The target is FabZ, a 3-hydroxyacyl-[acyl-carrier-protein] dehydratase from the PVC group.

Target sequence: MSVMDINDIMGILPHRYPFLLVDRITELDLENQKIVGYKNLTFNEPYFQGHFPGEPIMPGVKQLEAMAQVAGILLNKIKDREGAIAYFMAIDKAKFRRKVVPGDCLRMEIEITRMRSRMATVSGKAYVDNEIASQADLMFGYGA

Starting antibody Fv, numbered sequentially along each chain: VH: QVQLQESGPGLVKPSETLSLTCTVSGFTEKKYANHWVRQAPGKGLEWLGVIHFTGNIKYNTPFTSRLTISVDTSKNQFSLKLSSVTAADTAVYYCARVGSDFNVHWGQGTLVTVSS VL: EIVLTQSPDFQSVTPKEKVTITCRASQSVVSYLHWYQQKPDQSPKLLIKHASTLVSGIPSRFSGSGSGTDFTLTINSLEAEDAATYYCQQTFSLLRTFGQGTKLEIK

Computed backbone of the complex, before any changes:
Amino acid sequence: MSVMDINDIMGILPHRYPFLLVDRITELDLENQKIVGYKNLTFNEPYFQGHFPGEPIMPGVKQLEAMAQVAGILLNKIKDREGAIAYFMAIDKAKFRRKVVPGDCLRMEIEITRMRSRMATVSGKAYVDNEIASQADLMFGYGA
Amino acid sequence: QVQLQESGPGLVKPSETLSLTCTVSGFTEKKYANHWVRQAPGKGLEWLGVIHFTGNIKYNTPFTSRLTISVDTSKNQFSLKLSSVTAADTAVYYCARVGSDFNVHWGQGTLVTVSS
Amino acid sequence: EIVLTQSPDFQSVTPKEKVTITCRASQSVVSYLHWYQQKPDQSPKLLIKHASTLVSGIPSRFSGSGSGTDFTLTINSLEAEDAATYYCQQTFSLLRTFGQGTKLEIK
Repeated sequence: MSVMDINDIMGILPHRYPFLLVDRITELDLENQKIVGYKNLTFNEPYFQGHFPGEPIMPGVKQLEAMAQVAGILLNKIKDREGAIAYFMAIDKAKFRRKVVPGDCLRMEIEITRMRSRMATVSGKAYVDNEIASQADLMFGYGA
Repeated sequence: QVQLQESGPGLVKPSETLSLTCTVSGFTEKKYANHWVRQAPGKGLEWLGVIHFTGNIKYNTPFTSRLTISVDTSKNQFSLKLSSVTAADTAVYYCARVGSDFNVHWGQGTLVTVSS
Repeated sequence: EIVLTQSPDFQSVTPKEKVTITCRASQSVVSYLHWYQQKPDQSPKLLIKHASTLVSGIPSRFSGSGSGTDFTLTINSLEAEDAATYYCQQTFSLLRTFGQGTKLEIK
């Protein structure tokens, strides 16, 4: 059951194939400033060709980017700015706990921790089968 | 056991600023949204605005130039200021706090009358 | 702005009857639609959250249904204490809105 499908997501994020890493949103809680999004991993993901030949593994940094895109959906909803581009300012406390491979479904839970006019911070956690795969604190800026 | 209580003057003169404070007790969640809602006599509920625990604020469109919502986290209070009031601002004013899973708590409301 | 339109504005009803109140949103709110009951001189009381979830402590004769733009509050067997004004509220937009209200009276 989706709150936002891929067409809704493309209406609010500027990212497109092959850089768009969010398939659907299942929770969008503006009261608690929390969002949950999903990315299904298939063998057809372009980065599996090079990461790694013979052993396809989703790069940890792609997991961080996917979480940033989920955060971007929530932030753009709050700022009422469809298509706005936020830039990474910092990534803190990044940890990678298990591999993510073709056939996995990556569930990303993002909570805003602080929000100001030109910056926001979020706490992100990504799961496969309820096991934590990665987590980080992410800081975004909005520039001119 | 959660309690919200509105406080402030019940009578405000036209053109002056209406100022209310909501004091919260017994609320234990760290993530929440603080709302102000009003209801003119005999009328429906009108949402005024929100300030979230993150600092994010939104005001209802007709009030963007006149409304300020603020917090004092150390006192577990949040406040409303509505400037340049007229008789049309006479209403019962409610504060509300929403926690996780839409766990909402309302104050009992306070009537504010705008009259000379 | 997401406008919520309730129907009917007013309904006089007989105890034990089934009562249906509708709320239509000007654009989809998914399931972020809530129902309140308000009695005279009282604060609003949440009945149903997220379109269909009954709030703890609310009698089971109350139910909610719908998603997207069309929502319904149902009282399956009306009781005298259910005489009140009912409001829907959406929280899908950062700008929250209420419906205009539906007043129920007992015949």

All structures here are modelled, and every effect on binding is a prediction drawn from them rather than a measurement.

VH G99N, compared with the starting design as baseline, produces looser predicted binding. The backbone of Gly99, in CDR-H3, hydrogen bonds to target Asn32, whereas the new asparagine only grazes that residue. Glycine may permit a loop shape that asparagine disfavors, and added packing of VL Leu94 against target Lys77 does not compensate.

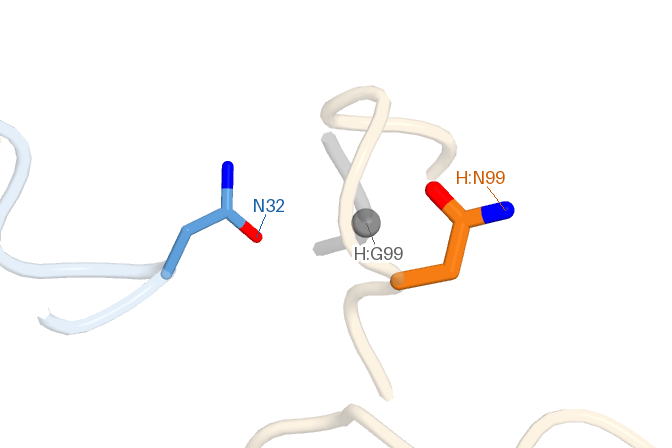
VH G99N beside target Asn32, with the old side chain in gray, the new one in orange and the target in blue. In every panel, a dashed line is a polar contact in that particular model; only those that persist from model to model count as bonds in the text.

With VH H52F and F53Y and VL Y32A and L94A in place, predicted binding falls sharply. In the baseline, VH His52 and VL Tyr32 hydrogen bond to the target backbone at Leu30 and Leu28, respectively, while VH Phe53 rests on target Asn32 and VL Leu94 on target Ile78. The replacements remove both hydrogen-bonding groups, but the mutant cannot be placed reliably on the target, and no single change can be blamed.

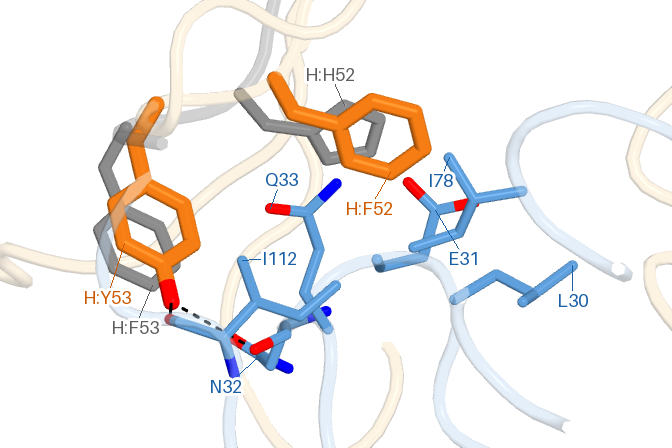
VH H52F and F53Y with target Leu30 to Gln33, Ile78 and Ile112.

The affinity prediction for VH K31V, A33S, H52Y and F102D is a steep decline from the baseline. VH Lys31 originally forms a salt bridge with target Glu111, and the other three residues pack around target Glu31. The mutant's binding geometry is uncertain, although losing a positive charge near one glutamate and adding a negative charge near another are plausible costs.

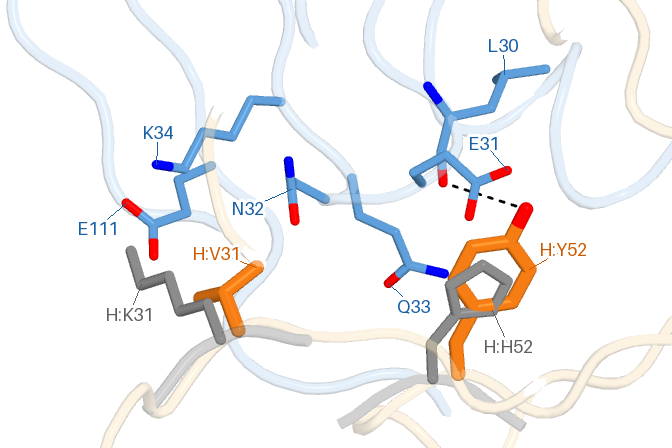
VH H52Y and K31V with target Leu30 to Lys34 and Glu111.

Taken as a whole, the mutant carrying VH F53M, T54E and S100P and VL S93A is expected to bind less tightly than the baseline. VH Thr54, in CDR-H2, fits against target Gln33, Ile112 and Thr113 and shares a backbone hydrogen bond with Met115. Glutamate keeps only the hydrogen bond to Gln33, perhaps because it is too long to sit close to the target strand. VH Met53 also loses hold of target Asn32, which VH Pro100 and Lys31 now contact. The individual effects remain unresolved.

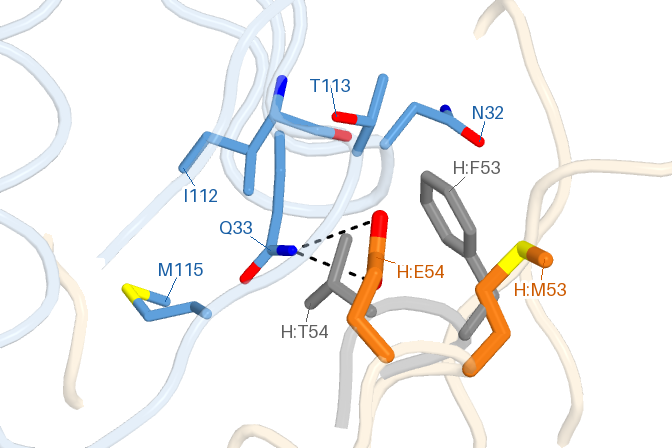
VH T54E and F53M with target Asn32, Gln33, Ile112, Thr113 and Met115.

For the VH V98N mutant, the modelled interface binds much worse. Val98, in CDR-H3, lies against target Glu31, but asparagine makes no lasting target contact, and neighboring VH Gly99 loses its hydrogen bond to target Asn32. A compact nonpolar side chain here probably both supports the loop and covers the glutamate's carbon chain.

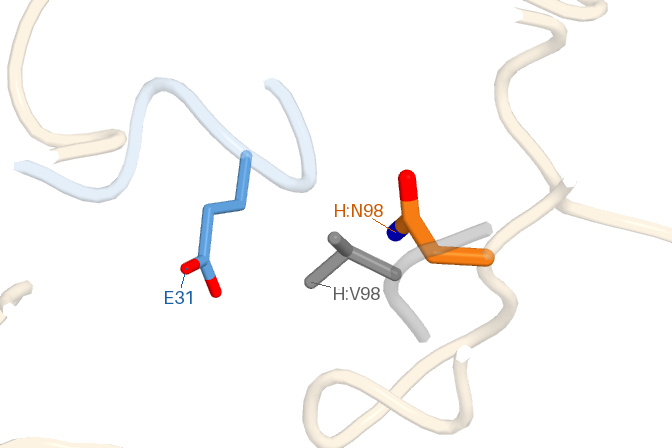
VH V98N with target Glu31.

VL T91H produces predicted binding about equivalent to the baseline. Thr91, in CDR-L3, brushes target Leu30 and Glu31, and histidine brushes only Leu30. VH Asn56 gains contact with target Gln33 and VH Lys58 forms a salt bridge with target Asp80, without evident benefit. The starting design remains the baseline.

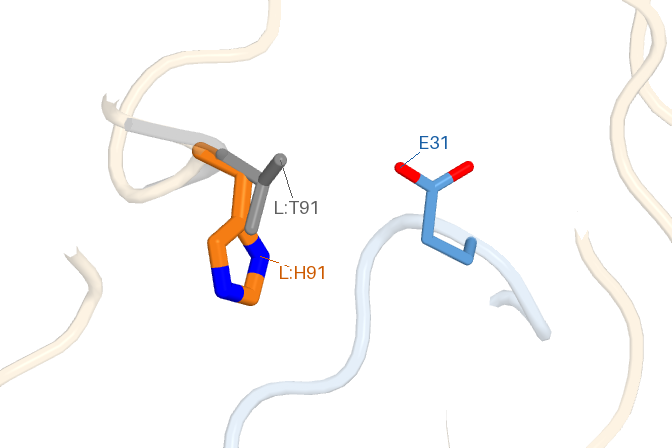
VL T91H with target Glu31.

With VL L94E in place, predicted binding rises. The glutamate, in CDR-L3, preserves leucine's contact with target Ile78 and also reaches Leu30. Nearby, VL Phe92 gives up target Leu28 for packing and a backbone hydrogen bond with target Lys77. A negative charge may suit the surroundings of that lysine, but no salt bridge to it appears, so the benefit could be indirect. This mutant becomes the baseline.

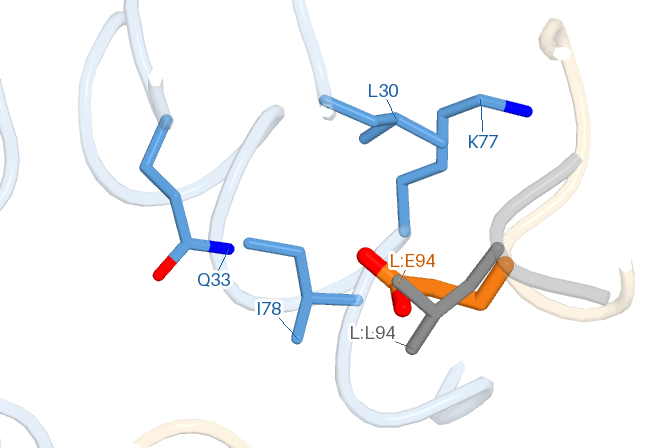
VL L94E with target Leu30, Gln33, Lys77 and Ile78.

Computed affinity for VH Y32S, V98N and G99N with VL F92Q shows a large decline from the baseline. VL Gln92 loses phenylalanine's packing against target Val3 and Lys77, along with the backbone hydrogen bond to Lys77. VH Asn98 this time packs against and hydrogen bonds to target Glu31, and VH His52 gains a bond to that residue's backbone. The lost ring may matter, but V98N is already unfavorable alone, so the cause is not isolated.

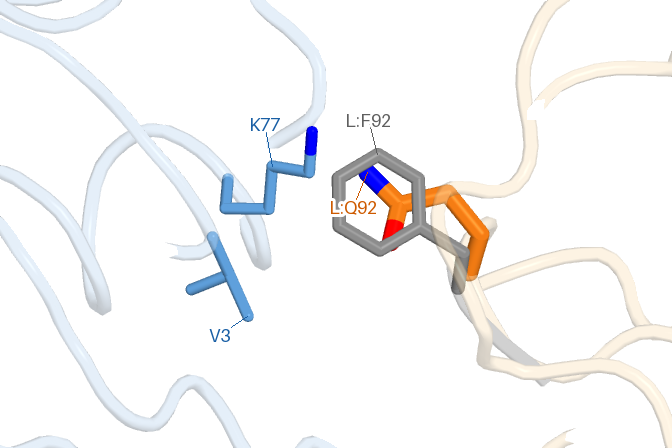
VL F92Q with target Val3 and Lys77.

Taken alone, VL E94R is expected to bind the target less tightly than the baseline. Arginine trades glutamate's contact with target Leu30 for one with Lys77, keeps Ile78, hydrogen bonds to the Lys79 backbone and forms a salt bridge with Asp80. VH gains polar contacts too, so the outcome is not obvious from the interface. One possible explanation is that VL Phe92 loses its hold on target Lys77, which accompanies glutamate at VL position 94 but neither leucine nor arginine.

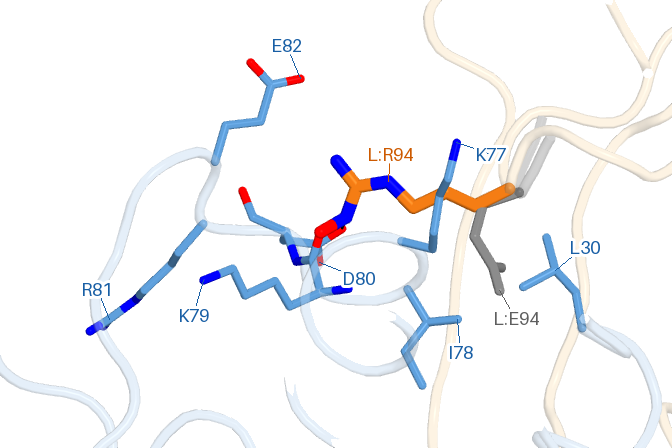
VL E94R with target Leu30 and Lys77 to Glu82.

For the VL S93F mutant, the interface is predicted to bind much as before. Serine barely reaches target Leu30, and the far larger phenylalanine only skims Leu30 and Lys77. This CDR-L3 side chain appears peripheral, and the replacement is not kept.

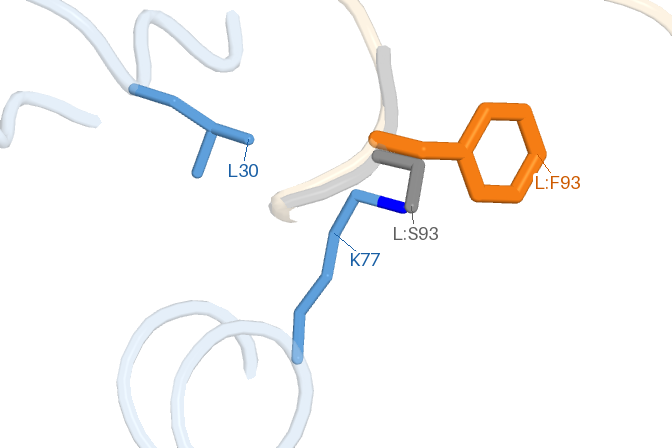
VL S93F with target Leu30 and Lys77.

VH H52Y, set against the baseline, gives roughly equivalent predicted binding. Tyrosine lacks histidine's hydrogen bond to the target Leu30 backbone but still lies against Glu31 and Gln33, while VH Phe53 gains contact with target Gln33. Ring packing may offset the missing bond. The baseline retains histidine.

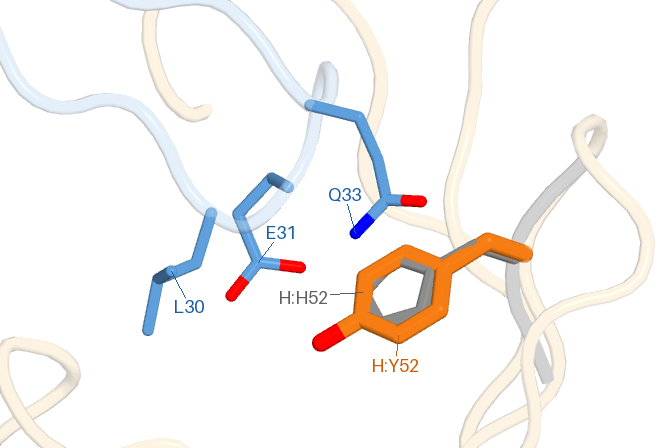
VH H52Y with target Leu30, Glu31 and Gln33.

With VH S100K in place, computed binding strengthens. Serine and lysine alike make only glancing contact with target Asn32, so direct contacts from this CDR-H3 position do not explain the gain. VH His52 adds a hydrogen bond to the target Glu31 backbone, and the positive charge might complement that acidic region at a distance. S100K joins VL L94E in the baseline.

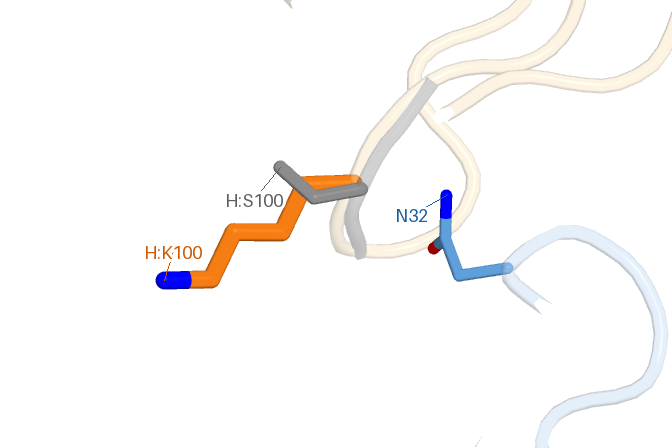
VH S100K with target Asn32.

The affinity prediction for VH K31F, H52N and F53Y with VL T91H is a large drop from the baseline. The replacements remove the charge that pairs VH Lys31 with target Glu111 and the VH His52 ring that engages target Leu30, Glu31 and Gln33. Either loss could contribute, but no dependable model of the complex emerges to show the new contacts.

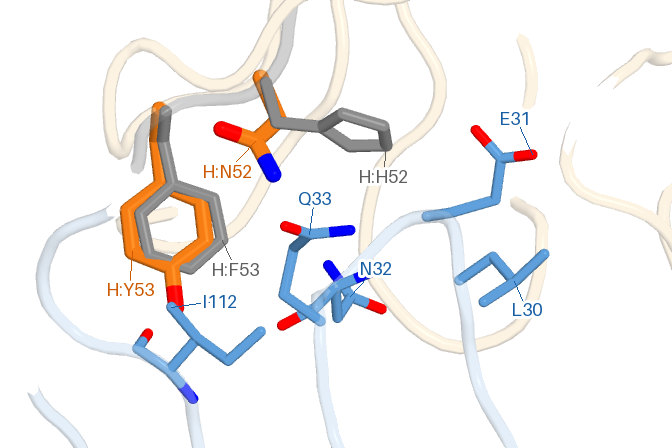
VH F53Y and H52N, laid onto the baseline pose, with target Leu30 to Gln33 and Ile112.

On its own, VH A33I is expected to bind far less tightly than the baseline. Ala33, in CDR-H1, sits directly against target Glu31, and with isoleucine the antibody has no well-defined placement. The likely reason is that a bulky, branched side chain crowds the space occupied by the glutamate.

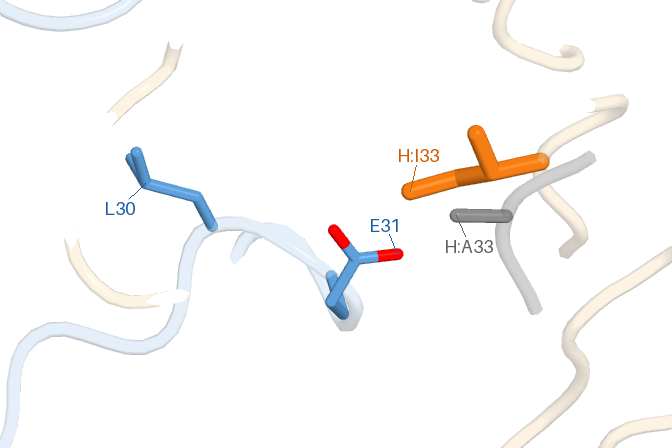
VH A33I with target Leu30 and Glu31.

For the VH K31R mutant, the modelled interface binds about as well as the baseline. Lys31, in CDR-H1, pairs with target Glu111 and hydrogen bonds through its backbone to target Asn32. Arginine keeps the salt bridge, packs against both residues and bonds to the target backbone at Asn32, Gln33 and Ile112. The shared positive charge seems to matter more than these additions, and lysine stays.

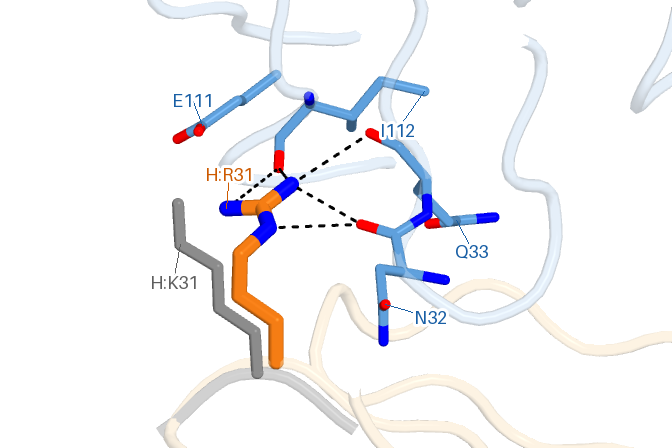
VH K31R with target Asn32, Gln33, Glu111 and Ile112.

VH H52M, compared with the baseline, produces looser predicted binding. Methionine maintains contact with target Glu31 and Gln33 but loses histidine's hydrogen bonds to the Leu30 and Glu31 backbone. Because tyrosine is tolerated without such bonds in an earlier baseline, a flat, rigid ring may provide a fit that flexible methionine cannot.

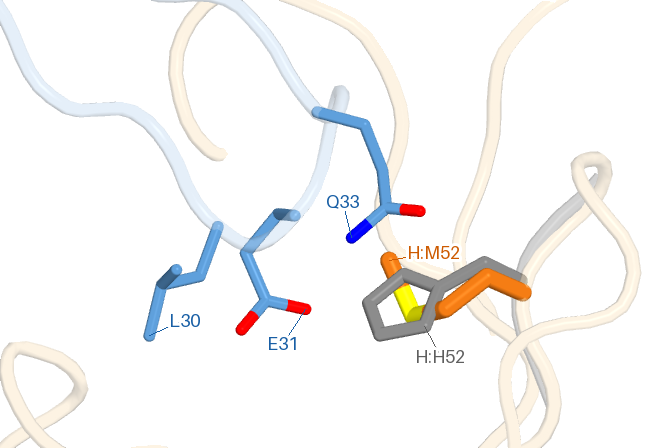
VH H52M with target Leu30, Glu31 and Gln33.

With VH N56Q and F102Y and VL T91S and F92W in place, predicted binding rises. VL Trp92 keeps phenylalanine's contacts with target Val3 and Lys77, and its larger ring also reaches Leu28. Where VH Asn56 meets only target Met115, the longer glutamine adds Gln33 and Ile78. VH Tyr102 still lies against target Glu31, VL Ser91 remains marginal, and VH Lys31 gains packing against target Asn32. Broader coverage plausibly explains the gain, though no replacement can be credited alone. All four are kept.

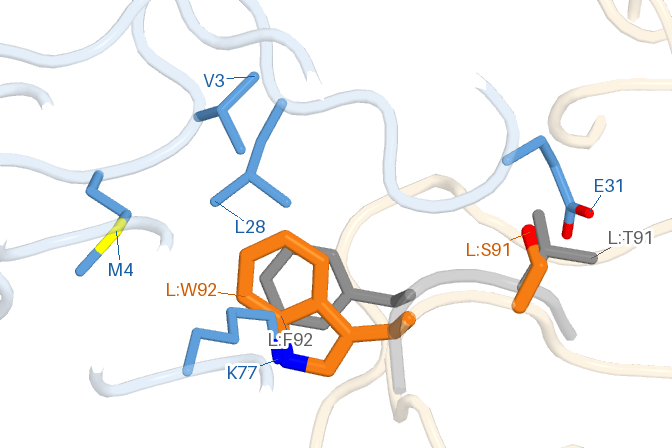
VL F92W and T91S with target Val3, Met4, Leu28, Glu31 and Lys77.

The best design overall carries VH N56Q, S100K and F102Y and VL T91S, F92W and L94E. Its interface is modelled with confidence, and it is predicted to bind far better than the starting design.

Final sequence: VH: QVQLQESGPGLVKPSETLSLTCTVSGFTEKKYANHWVRQAPGKGLEWLGVIHFTGQIKYNTPFTSRLTISVDTSKNQFSLKLSSVTAADTAVYYCARVGKDYNVHWGQGTLVTVSS VL: EIVLTQSPDFQSVTPKEKVTITCRASQSVVSYLHWYQQKPDQSPKLLIKHASTLVSGIPSRFSGSGSGTDFTLTINSLEAEDAATYYCQQSWSELRTFGQGTKLEIK

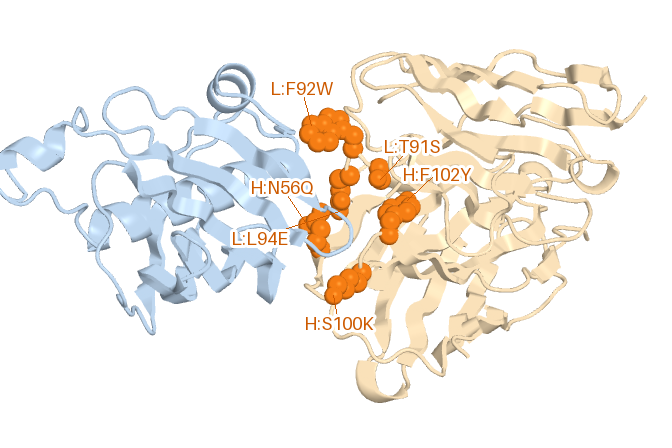
The final complex, with the target in pale blue, the binder in pale orange and side chains that differ from the start as orange spheres.

The predictions favor a binder that closely surrounds target Glu31. VL Arg96 supplies a salt bridge and VH His35 a hydrogen bond, although neither is varied here. Around them, the preferred residues are a small alanine at VH 33, a nonpolar valine at VH 98, and rings at VH 52 (histidine or tyrosine) and VH 102. Alongside, a positive residue at VH 31 pairs with target Glu111, VH Phe53 covers target Asn32, and compact VH Thr54 follows the target strand from Ile112 to Arg116, flanked by VH Gln56. Aromatic residues at VL 32 and 92 cover target Val3 and Leu28, with VL Trp92 also holding target Lys77. Glutamate is favored at VL 94, beside target Ile78, and lysine at VH 100, both possibly for indirect reasons.

The predictions disfavor bulk at VH 33, asparagine at VH 98 or 99, methionine at VH 52 and arginine at VL 94, as well as combinations that strip the charge from VH 31 or the rings from VL 32 or 92. Extra hydrogen bonds and salt bridges at the edge of the site do not by themselves ensure tighter predicted binding.